# Antibody Fv design against a Lentilactobacillus Fur family transcriptional regulator

Target (residues written without a prefix): MPAAIEQATKVLKENNFKITKQRRAMIEFLVGTATHKFVEVTSIDDFMRKTFPNMSHNTIYRNISEFANLGIVERQVQGDRASVKFQCDFQHEHHHHFICSNCGKVIELKDCPLSPEITSQLAGCEVTGHLFQIYGLCPQCVNLMNN

Starting Fv (heavy chain H: and light chain L:, each numbered sequentially): VH: QVQLQQSDAELVKPGASVKISCKASGYTFTDDEIHWAKQKPEQGLEWIGYIDLEDGDTKYNEKFKGKATLTADKSSSTAYMQLNSLTSEDSAVYFCKRSDDEHWGQGTTLTVSS VL: DIQMTQSPASLSVSVGETVTITCRASENIYNVLAWYQQKQGKSPQLLVYAASNLADGVPSRFSGSGSGTQYSLKINSLQSEDFGSYYCQHFNPLPDTFGGGTRLEIK

This is the structural model for those sequences.
């Protein structure tokens, strides 16, 4: 995962953010824990406060928001919990995901659901992006419910 | 023990400038941001801005650009807020706080009176 | 700028009652929100961070909840020391706007 850390660091530098030890540690944690699933923001906060006991909650959450604004992480809210997933492919702008509602596992979907029938309804519109998410239970969570 | 000690209350004339200090103790000063907030009597809190104590970077609420200037002195572990071109609307209690939101200064009352 | 609308502005209640204070953000703030208590003549003190996490030493009768644009602070079995003012603040994005405050008074 060193390449993913280097890519995130490059995005920060290109956008005039300093690479502090706190930002580096947060990126390393995200690469290690949130590349294949959404991780709760409170878990990131817990890790950062353990590693840097004097670091503020506000600074941690602001850094997460900065990362989201720069496309280093994706944000979502499910119920009353905010979570993020590390962006492992900086070359793609559309996201088609299955998301497990129980454990947060993400399965990437390769086919785009946006059809000509749908886009024809947007005549005269400039489409700049879309989001497609499927929610449910992953196979492991289905098995836990059946036991 | 983490403490933020602010300078004493100020009484100043309209048009003057004032510099409020916020001295930190009990933690590593440069690993933090110092935020400033304004509270007028019977009104809510307004966020003014912060200074990053590692590199001196500042961010301001647009409402306070030109009004407030945030600085810090690492050697004395002290953050400063200068308020310029004072009017009666600047009369308030001003707080500094750590970015952890748990440690606030005691407040500095500013009274701008002709 | 994100506007924070806090309600009610004031509340008169008795010890032992349950109180709910709300903050509405003008757009999604992704749970990046804190709640503070402020006693007369004192600085604010943190109660809740990240919308739902109690700060160290805060009694369990306090709880925070919400997501998106709607957030609440609840105080169960109100105690005499709970009277004062309450504020929310968001941290996403700058400026870090406060709610207008709620004054909680003894009935």
């Amino acid at each position: 995962m060193p390449a993913a850390i280097e890519q995130a660091t490059k995005v920060l530098k290109e956008n005039n953010f300093k690479i502090t030890k706190q930002r580096r540690a947060m990126i390393e944690f995200l690469v290690g824990t949130a590349t294949h699933k959404f991780v709760e923001v409170t878990s990131i906060d817990d890790f950062m406060r353990k590693t840097f006991p004097n670091m503020s909650h506000n600074t941690i959450y602001r850094n997460i928001s900065e990362f989201a604004n720069l496309g280093i992480v994706e944000r979502q809210v499910q119920g009353d919990r905010a979570s993020v997933k590390f962006q492992c492919d900086f070359q793609h702008e559309h996201h088609h995901h299955f998301i497990c509602s129980n454990c947060g596992k993400v399965i990437e979907l390769k086919d785009c659901p946006l059809s000509p029938e749908i886009t024809s309804q947007l005549a005269g519109c400039e489409v700049t992006g879309h989001l497609f998410q499927i929610y449910g239970l992953c196979p492991q969570c289905v098995n836990l419910m059946n036991n | 023990q983490v403490q933020l000690q602010q300078s004493d209350a100020e009484l100043v004339k309209p048009g003057a400038s004032v510099k409020i200090s916020c001295k930190a103790s009990g933690y590593t000063f440069t690993d933090d941001e110092i935020h400033w907030a304004k509270q007028k009597p019977e009104q809510g809190l307004e966020w003014i801005g912060y200074i990053d104590l590692e590199d001196g970077d500042t961010k301001y609420n647009e409402k306070f650009k030109g009004k407030a200037t945030l600085t810090a002195d690492k050697s004395s572990s002290t953050a400063y807020m200068q308020l310029n071109s004072l009017t009666s609307e600047d009369s308030a209690v001003y707080f500094c706080k750590r970015s952890d939101d748990e440690h606030w200064g005691q407040g500095t009352t500013l009274t701008v009176s002709s | 700028d994100i506007q924070m609308t806090q309600s009610p502005a004031s509340l008169s209640v008795s010890v032992g009652e349950t109180v709910t204070i709300t903050c509405r953000a003008s757009e999604n703030i992704y749970n990046v929100l804190a709640w503070y208590q402020q006693k007369q003549g004192k600085s604010p003190q943190l109660l809740v961070y990240a919308a739902s996490n109690l700060a160290d030493g805060v009694p369990s009768r306090f709880s925070g909840s919400g997501s998106g644009t709607q957030y609440s602070l609840k105080i169960n079995s109100l105690q005499s020391e709970d009277f004062g003012s309450y504020y929310c603040q968001h941290f996403n994005p700058l400026p870090d706007t406060f709610g207008g405050g709620t004054r909680l008074e003894i009935k």

All structures and outcomes here are computed predictions, not measurements.

## Mutant 1

H:D101N, L:V32A and L:N92D together rank lower than the starting design. In the starting complex, H:D101 in CDR-H3 hydrogen bonds to N58, L:V32 in CDR-L1 rests on Y61, and L:N92 in CDR-L3 lies against S65. The mutant cannot be placed reliably, so the contacts do not explain the loss.

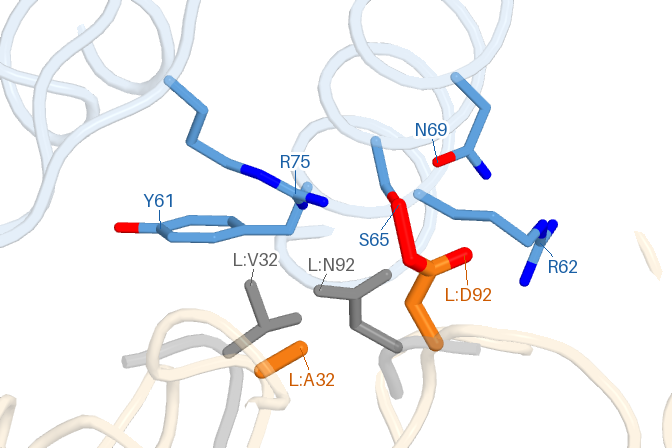
L:N92D and L:V32A near Y61, S65 and R75, with old side chains gray, new ones orange and target residues blue. The close-ups each come from a single predicted structure, whose polar contacts are dashed; a bond that most other predictions lack is treated as absent in the text.

## Mutant 2

Combining H:D101N, L:Y49N, L:N92D and L:P93I gives a predicted gain. L:D92 hydrogen bonds to S65 and pairs its new negative charge with R75. L:I93 packs against S65 and N69, where proline made no lasting contact. Framework position L:49 trades packing on H57 for a hydrogen bond to N58, while H:N101 only grazes N58.

The Fv shifts, gaining contacts with N54 and losing the salt bridge between H:D55 and K18. The added CDR-L3 contacts plausibly help, though no change is tested alone. All four carry forward into the running best.

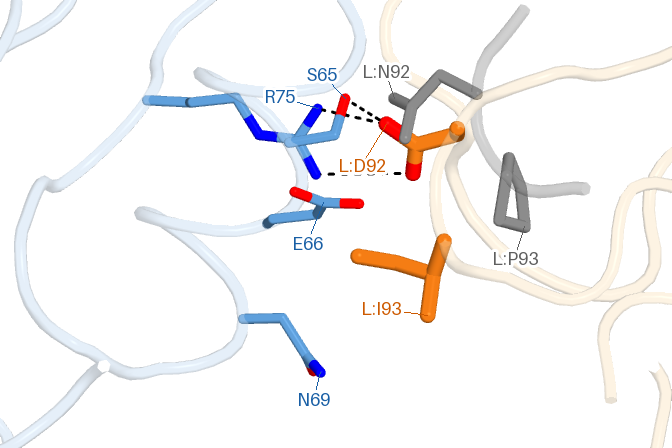
L:N92D and L:P93I with S65, E66, N69 and R75.

## Mutant 3

H:D57P, L:D92T and L:I93N are predicted to be severely damaging. They remove the charges that pair H:D57 (CDR-H2) with R23 and L:D92 with R75, along with the hydrophobic side chain on S65 and N69. Any of these could matter, and the new pose is too uncertain to tell.

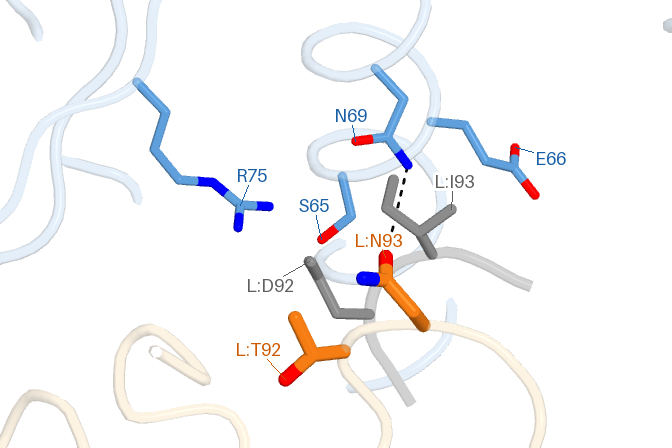
L:D92T and L:I93N beside S65, E66, N69 and R75.

## Mutant 4

With H:S99T, H:D100G and L:I93P, the design ranks far lower. H:S99 hydrogen bonds to S56 and T59, and both CDR-H3 positions bind N58 through their backbone. A branched threonine next to a flexible glycine may disturb that loop, while proline gives up the isoleucine's packing. No dependable structure is available to check this.

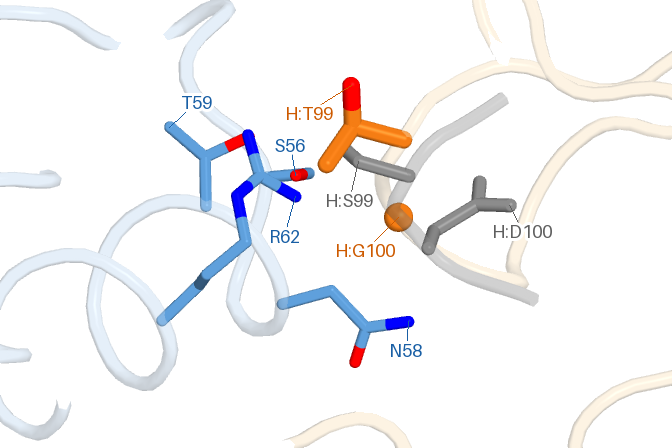
H:S99T and H:D100G near S56, N58, T59 and R62.

## Mutant 5

H:D31M with H:D100Y brings a large predicted loss. Methionine cannot reproduce the hydrogen bond from H:D31 in CDR-H1 to N54, and tyrosine adds bulk where the CDR-H3 backbone meets N58. The binding mode becomes uncertain, leaving the cause open.

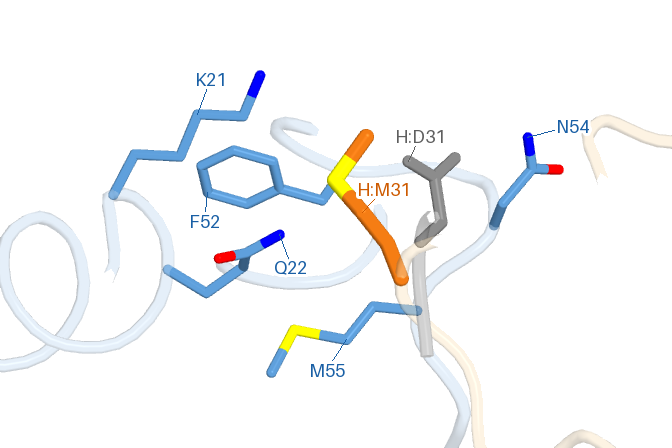
H:D31M with K21, Q22, F52, N54 and M55.

## Mutant 6

The pair H:D31Q and H:N101H ranks lower. Glutamine is polar but longer than the aspartate that binds N54, and histidine puts a ring where H:N101 skims N58. Either might fit poorly, but the model finds no convincing placement.

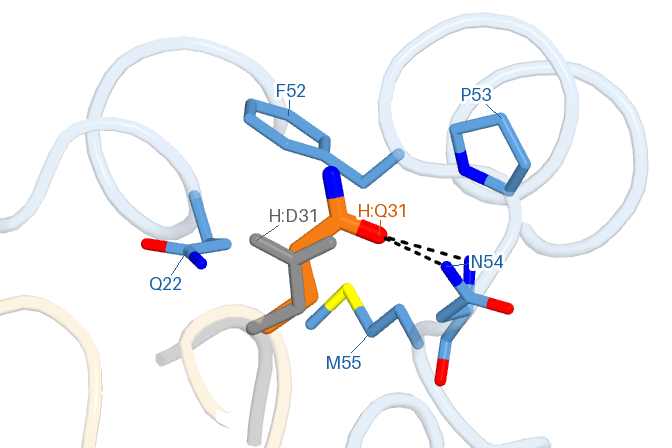
H:D31Q near Q22, F52, P53, N54 and M55.

## Mutant 7

H:Y50F, L:N31D and L:V32A are predicted to be advantageous. L:N31 only brushed V77, G79 and D80, whereas aspartate packs against A82 and hydrogen bonds to its backbone. The smaller L:A32 settles onto Y61, which valine had scarcely reached in the running best. In CDR-H2, removing the H:Y50 hydroxyl costs a hydrogen bond to R23.

The pose moves again: L:Y30 gains Q76, L:A50 meets Y61 and H:N101 hydrogen bonds to N58, while CDR-H1 contacts with N54 are lost. A closer light-chain fit may account for the gain. This becomes the running best, and it now holds every change from mutant 1, so their effect evidently depends on the surrounding sequence.

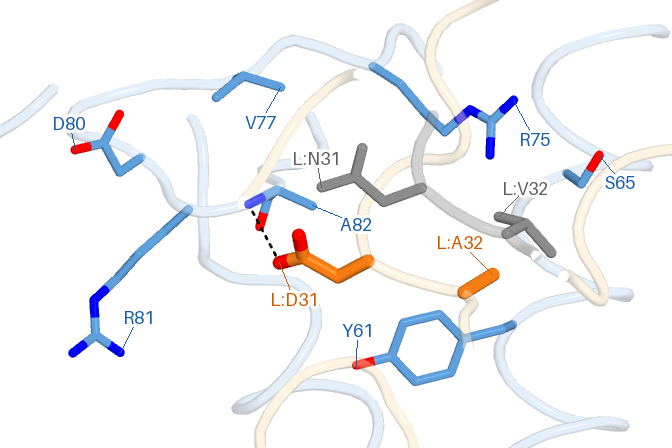
L:N31D and L:V32A with Y61, R75, V77, D80 and A82.

## Mutant 8

H:S99T, L:Y30K, L:N49G and L:L94V rank much lower. The L:Y30 ring lies across R75, Q76, V77 and A82, and lysine would replace that broad surface with a positive charge near R75. The other changes alter contacts with S56 and H57 and a faint one with R62. With no trustworthy pose, the lost ring is only a suspect.

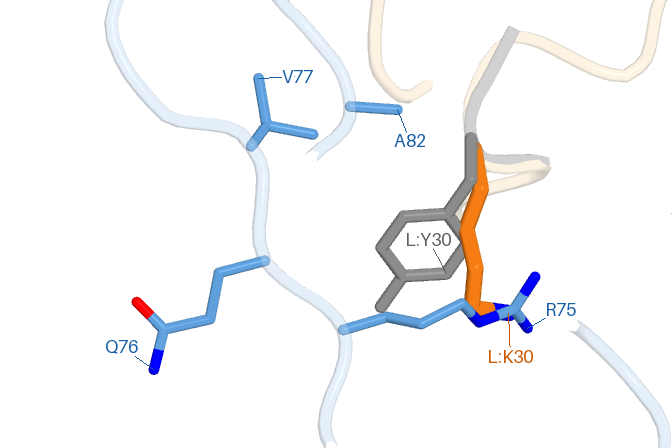
L:Y30K laid onto the earlier design's pose, with R75, Q76, V77 and A82.

## Mutant 9

H:D31G and L:D96V are predicted to be tolerated, with about the same rank. Glycine gives up the hydrogen bond that H:D31 now makes to Q22, and valine drops the CDR-L3 salt bridge to R62. H:F50 and L:L94 pack against R62 instead, which may compensate. Neither change is kept.

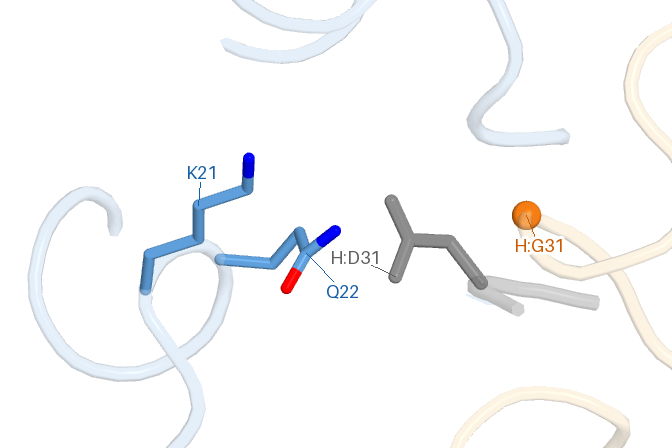
H:D31G beside K21 and Q22.

## Mutant 10

A large predicted loss follows H:H35W and L:Y30E. Tryptophan adds bulk at a CDR-H1 position that just reaches R62. Glutamate could in principle pair with R75, but it lacks the ring that covers the R75–V77 strand. The resulting complex is too uncertain to separate these effects.

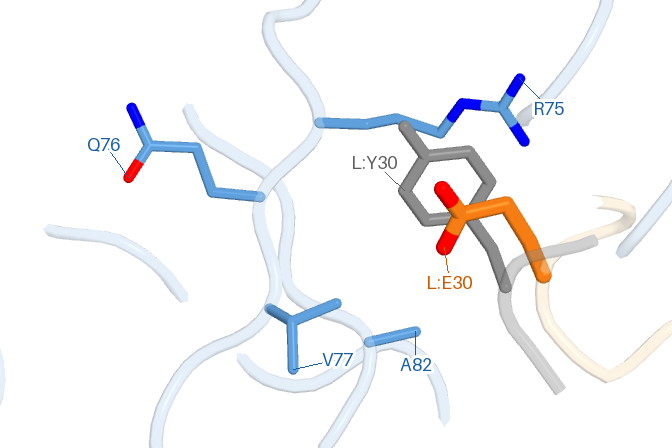
L:Y30E with R75, Q76, V77 and A82.

## Mutant 11

L:Y30E paired with L:D31Y ranks far lower. The strand loses its aromatic partner, and a bulky ring replaces the aspartate bound to the A82 backbone. Although no reliable pose emerges, the result suggests that a tyrosine one position along is no substitute for L:Y30.

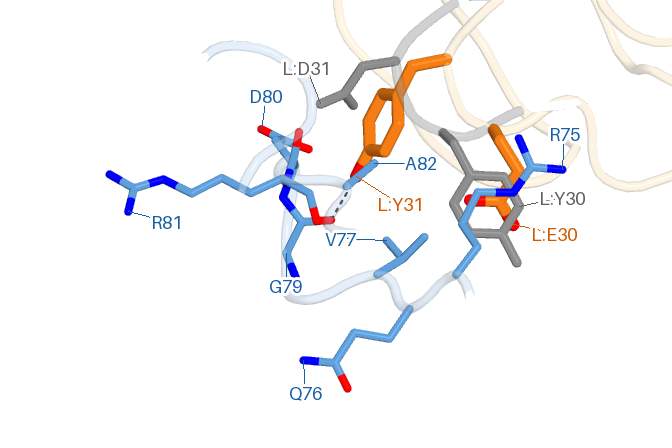
L:Y30E and L:D31Y near R75, Q76, V77, D80 and A82.

## Mutant 12

H:S99K, L:F91Q, L:D92S and L:L94I are predicted to be highly damaging. They remove the L:F91 ring from N58 and Y61, the charge facing R75, and the serine hydrogen bond to S56. L:L94I reshapes a marginal contact with R62. The Fv has no clear placement, and the loss cannot be pinned on one change.

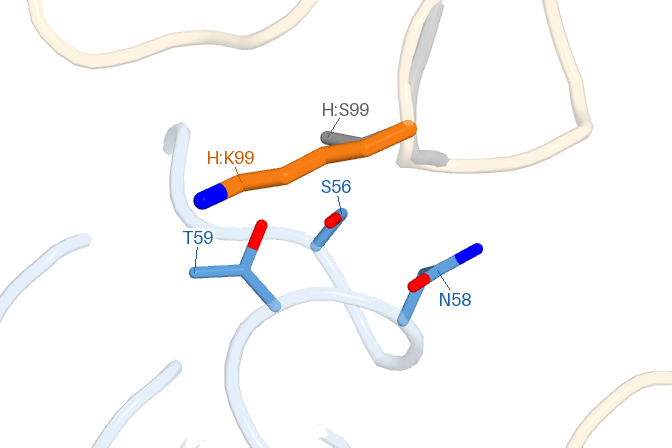
H:S99K laid onto the earlier design's pose, with S56, N58 and T59.

## Mutant 13

With H:S99N and L:N28M, the design ranks higher. H:N99 keeps the backbone hydrogen bond to N58 and switches from S56 to T59. In CDR-L1, methionine packs against V77, offering a nonpolar partner where asparagine hardly made contact. Either could outweigh the lost salt bridge between H:E33 and R62. Both changes join the running best.

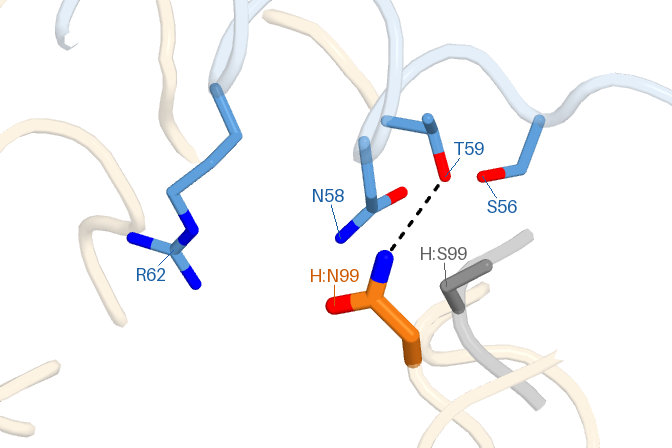
H:S99N with S56, N58, T59 and R62.

## Mutant 14

L:D31M, L:F91N, L:I93H and L:L94Q produce a steep predicted loss. L:M31 leaves A82, and L:N91 keeps N58 but loses Y61 and the backbone hydrogen bond to R62. Positions L:93 and L:94 touch the target only lightly, before and after.

L:Y30 also slips off A82, and H:D55 loses its salt bridge to K18. H:D32 and H:E33 gain polar contacts, but these apparently cannot make up for the weakened light-chain packing.

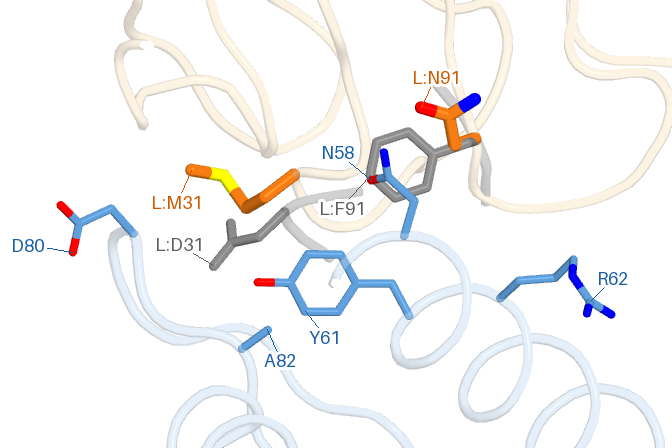
L:F91N and L:D31M near N58, Y61, R62, D80 and A82.

## Mutant 15

H:D32L, L:L33V and L:D96E leave the rank essentially unchanged. H:L32 merely brushes N54 and S56, and L:33 makes no steady contact in either form. L:E96 loses the salt bridge to R62 despite keeping its charge, while H:E33 and H:F50 engage that arginine. As in mutant 9, R62 seems to accept other partners. The running best stands.

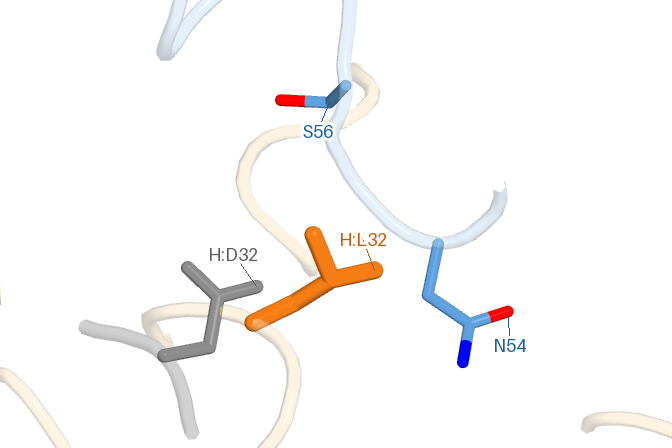
H:D32L beside N54 and S56.

## Mutant 16

H:D52G, H:D55N, L:Y30G and L:N53S rank far below the running best. Glycine at L:30 leaves only faint contacts in place of the tyrosine's packing, and neutral H:N55 lets go of K18. These losses are the likeliest causes, since H:52 has no steady contact and L:53 just grazes H57 in either form.

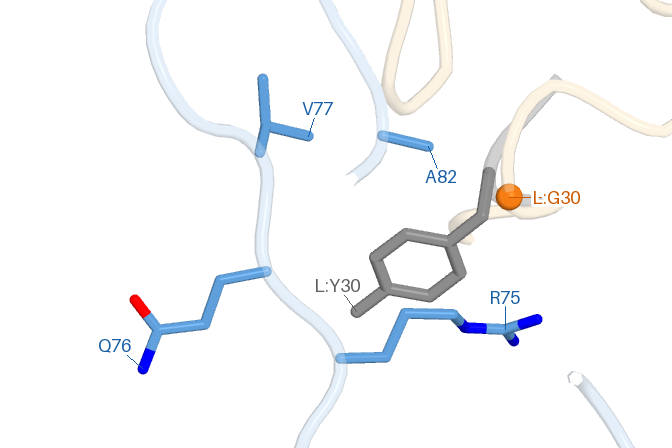
L:Y30G with R75, Q76, V77 and A82.

## Mutant 17

H:N99Y, L:N49S, L:A50G and L:N53D are predicted to be strongly damaging. H:Y99 trades hydrogen bonds to N58 and T59 for packing against T59 and R62 and a hydrogen bond to E66. L:S49 binds the N58 backbone but leaves H57. In CDR-L2, L:G50 loses the alanine's packing on H57 and Y61.

L:D53 contacts both of those residues but sits near the like-charged D45, and H:K97 comes close to R62. L:A32 loses Y61 and L:Y30 loses A82. Charge repulsion and looser packing probably outweigh the new contacts.

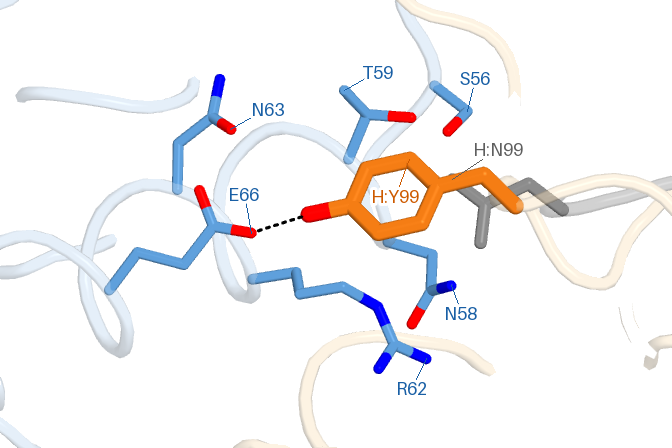
H:N99Y near S56, N58, T59, R62, N63 and E66.

## What the target wants

The best design is mutant 13, which ranks far above the start and has a confidently predicted interface: VH: QVQLQQSDAELVKPGASVKISCKASGYTFTDDEIHWAKQKPEQGLEWIGFIDLEDGDTKYNEKFKGKATLTADKSSSTAYMQLNSLTSEDSAVYFCKRNDNEHWGQGTTLTVSS VL: DIQMTQSPASLSVSVGETVTITCRASEMIYDALAWYQQKQGKSPQLLVNAASNLADGVPSRFSGSGSGTQYSLKINSLQSEDFGSYYCQHFDILPDTFGGGTRLEIK

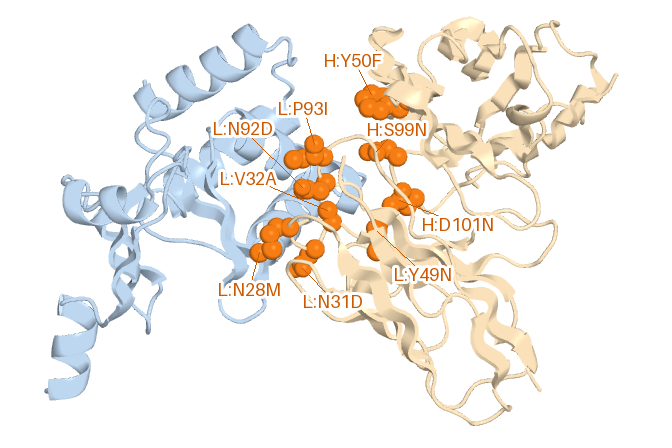
The whole final complex, with the target pale blue, the binder pale orange and side chains that differ from the start as orange spheres.

The predictions favor a light chain that covers both the H57–S65 helix and the R75–A82 region. The latter suits an aromatic ring at L:30, a nonpolar L:M28 against V77 and a short L:D31 beside A82. Around Y61, the favored arrangement is the L:F91 ring with small alanines at L:32 and L:50.

Compact polar side chains suit the rest of the helix: asparagines at L:49 and H:101 for N58, and at H:99 for T59. Aspartates pair with positive residues, L:D92 with R75 while also binding S65, and H:D55 with K18. The L:D96 salt bridge to R62 appears replaceable when other residues engage the arginine.

The predictions argue against replacing L:Y30, L:F91 or L:D92, putting large residues at L:31 or branched or large ones at H:99, and bringing like charges near D45 or R62. Every mutant carries several changes, so these preferences are inferred from combinations.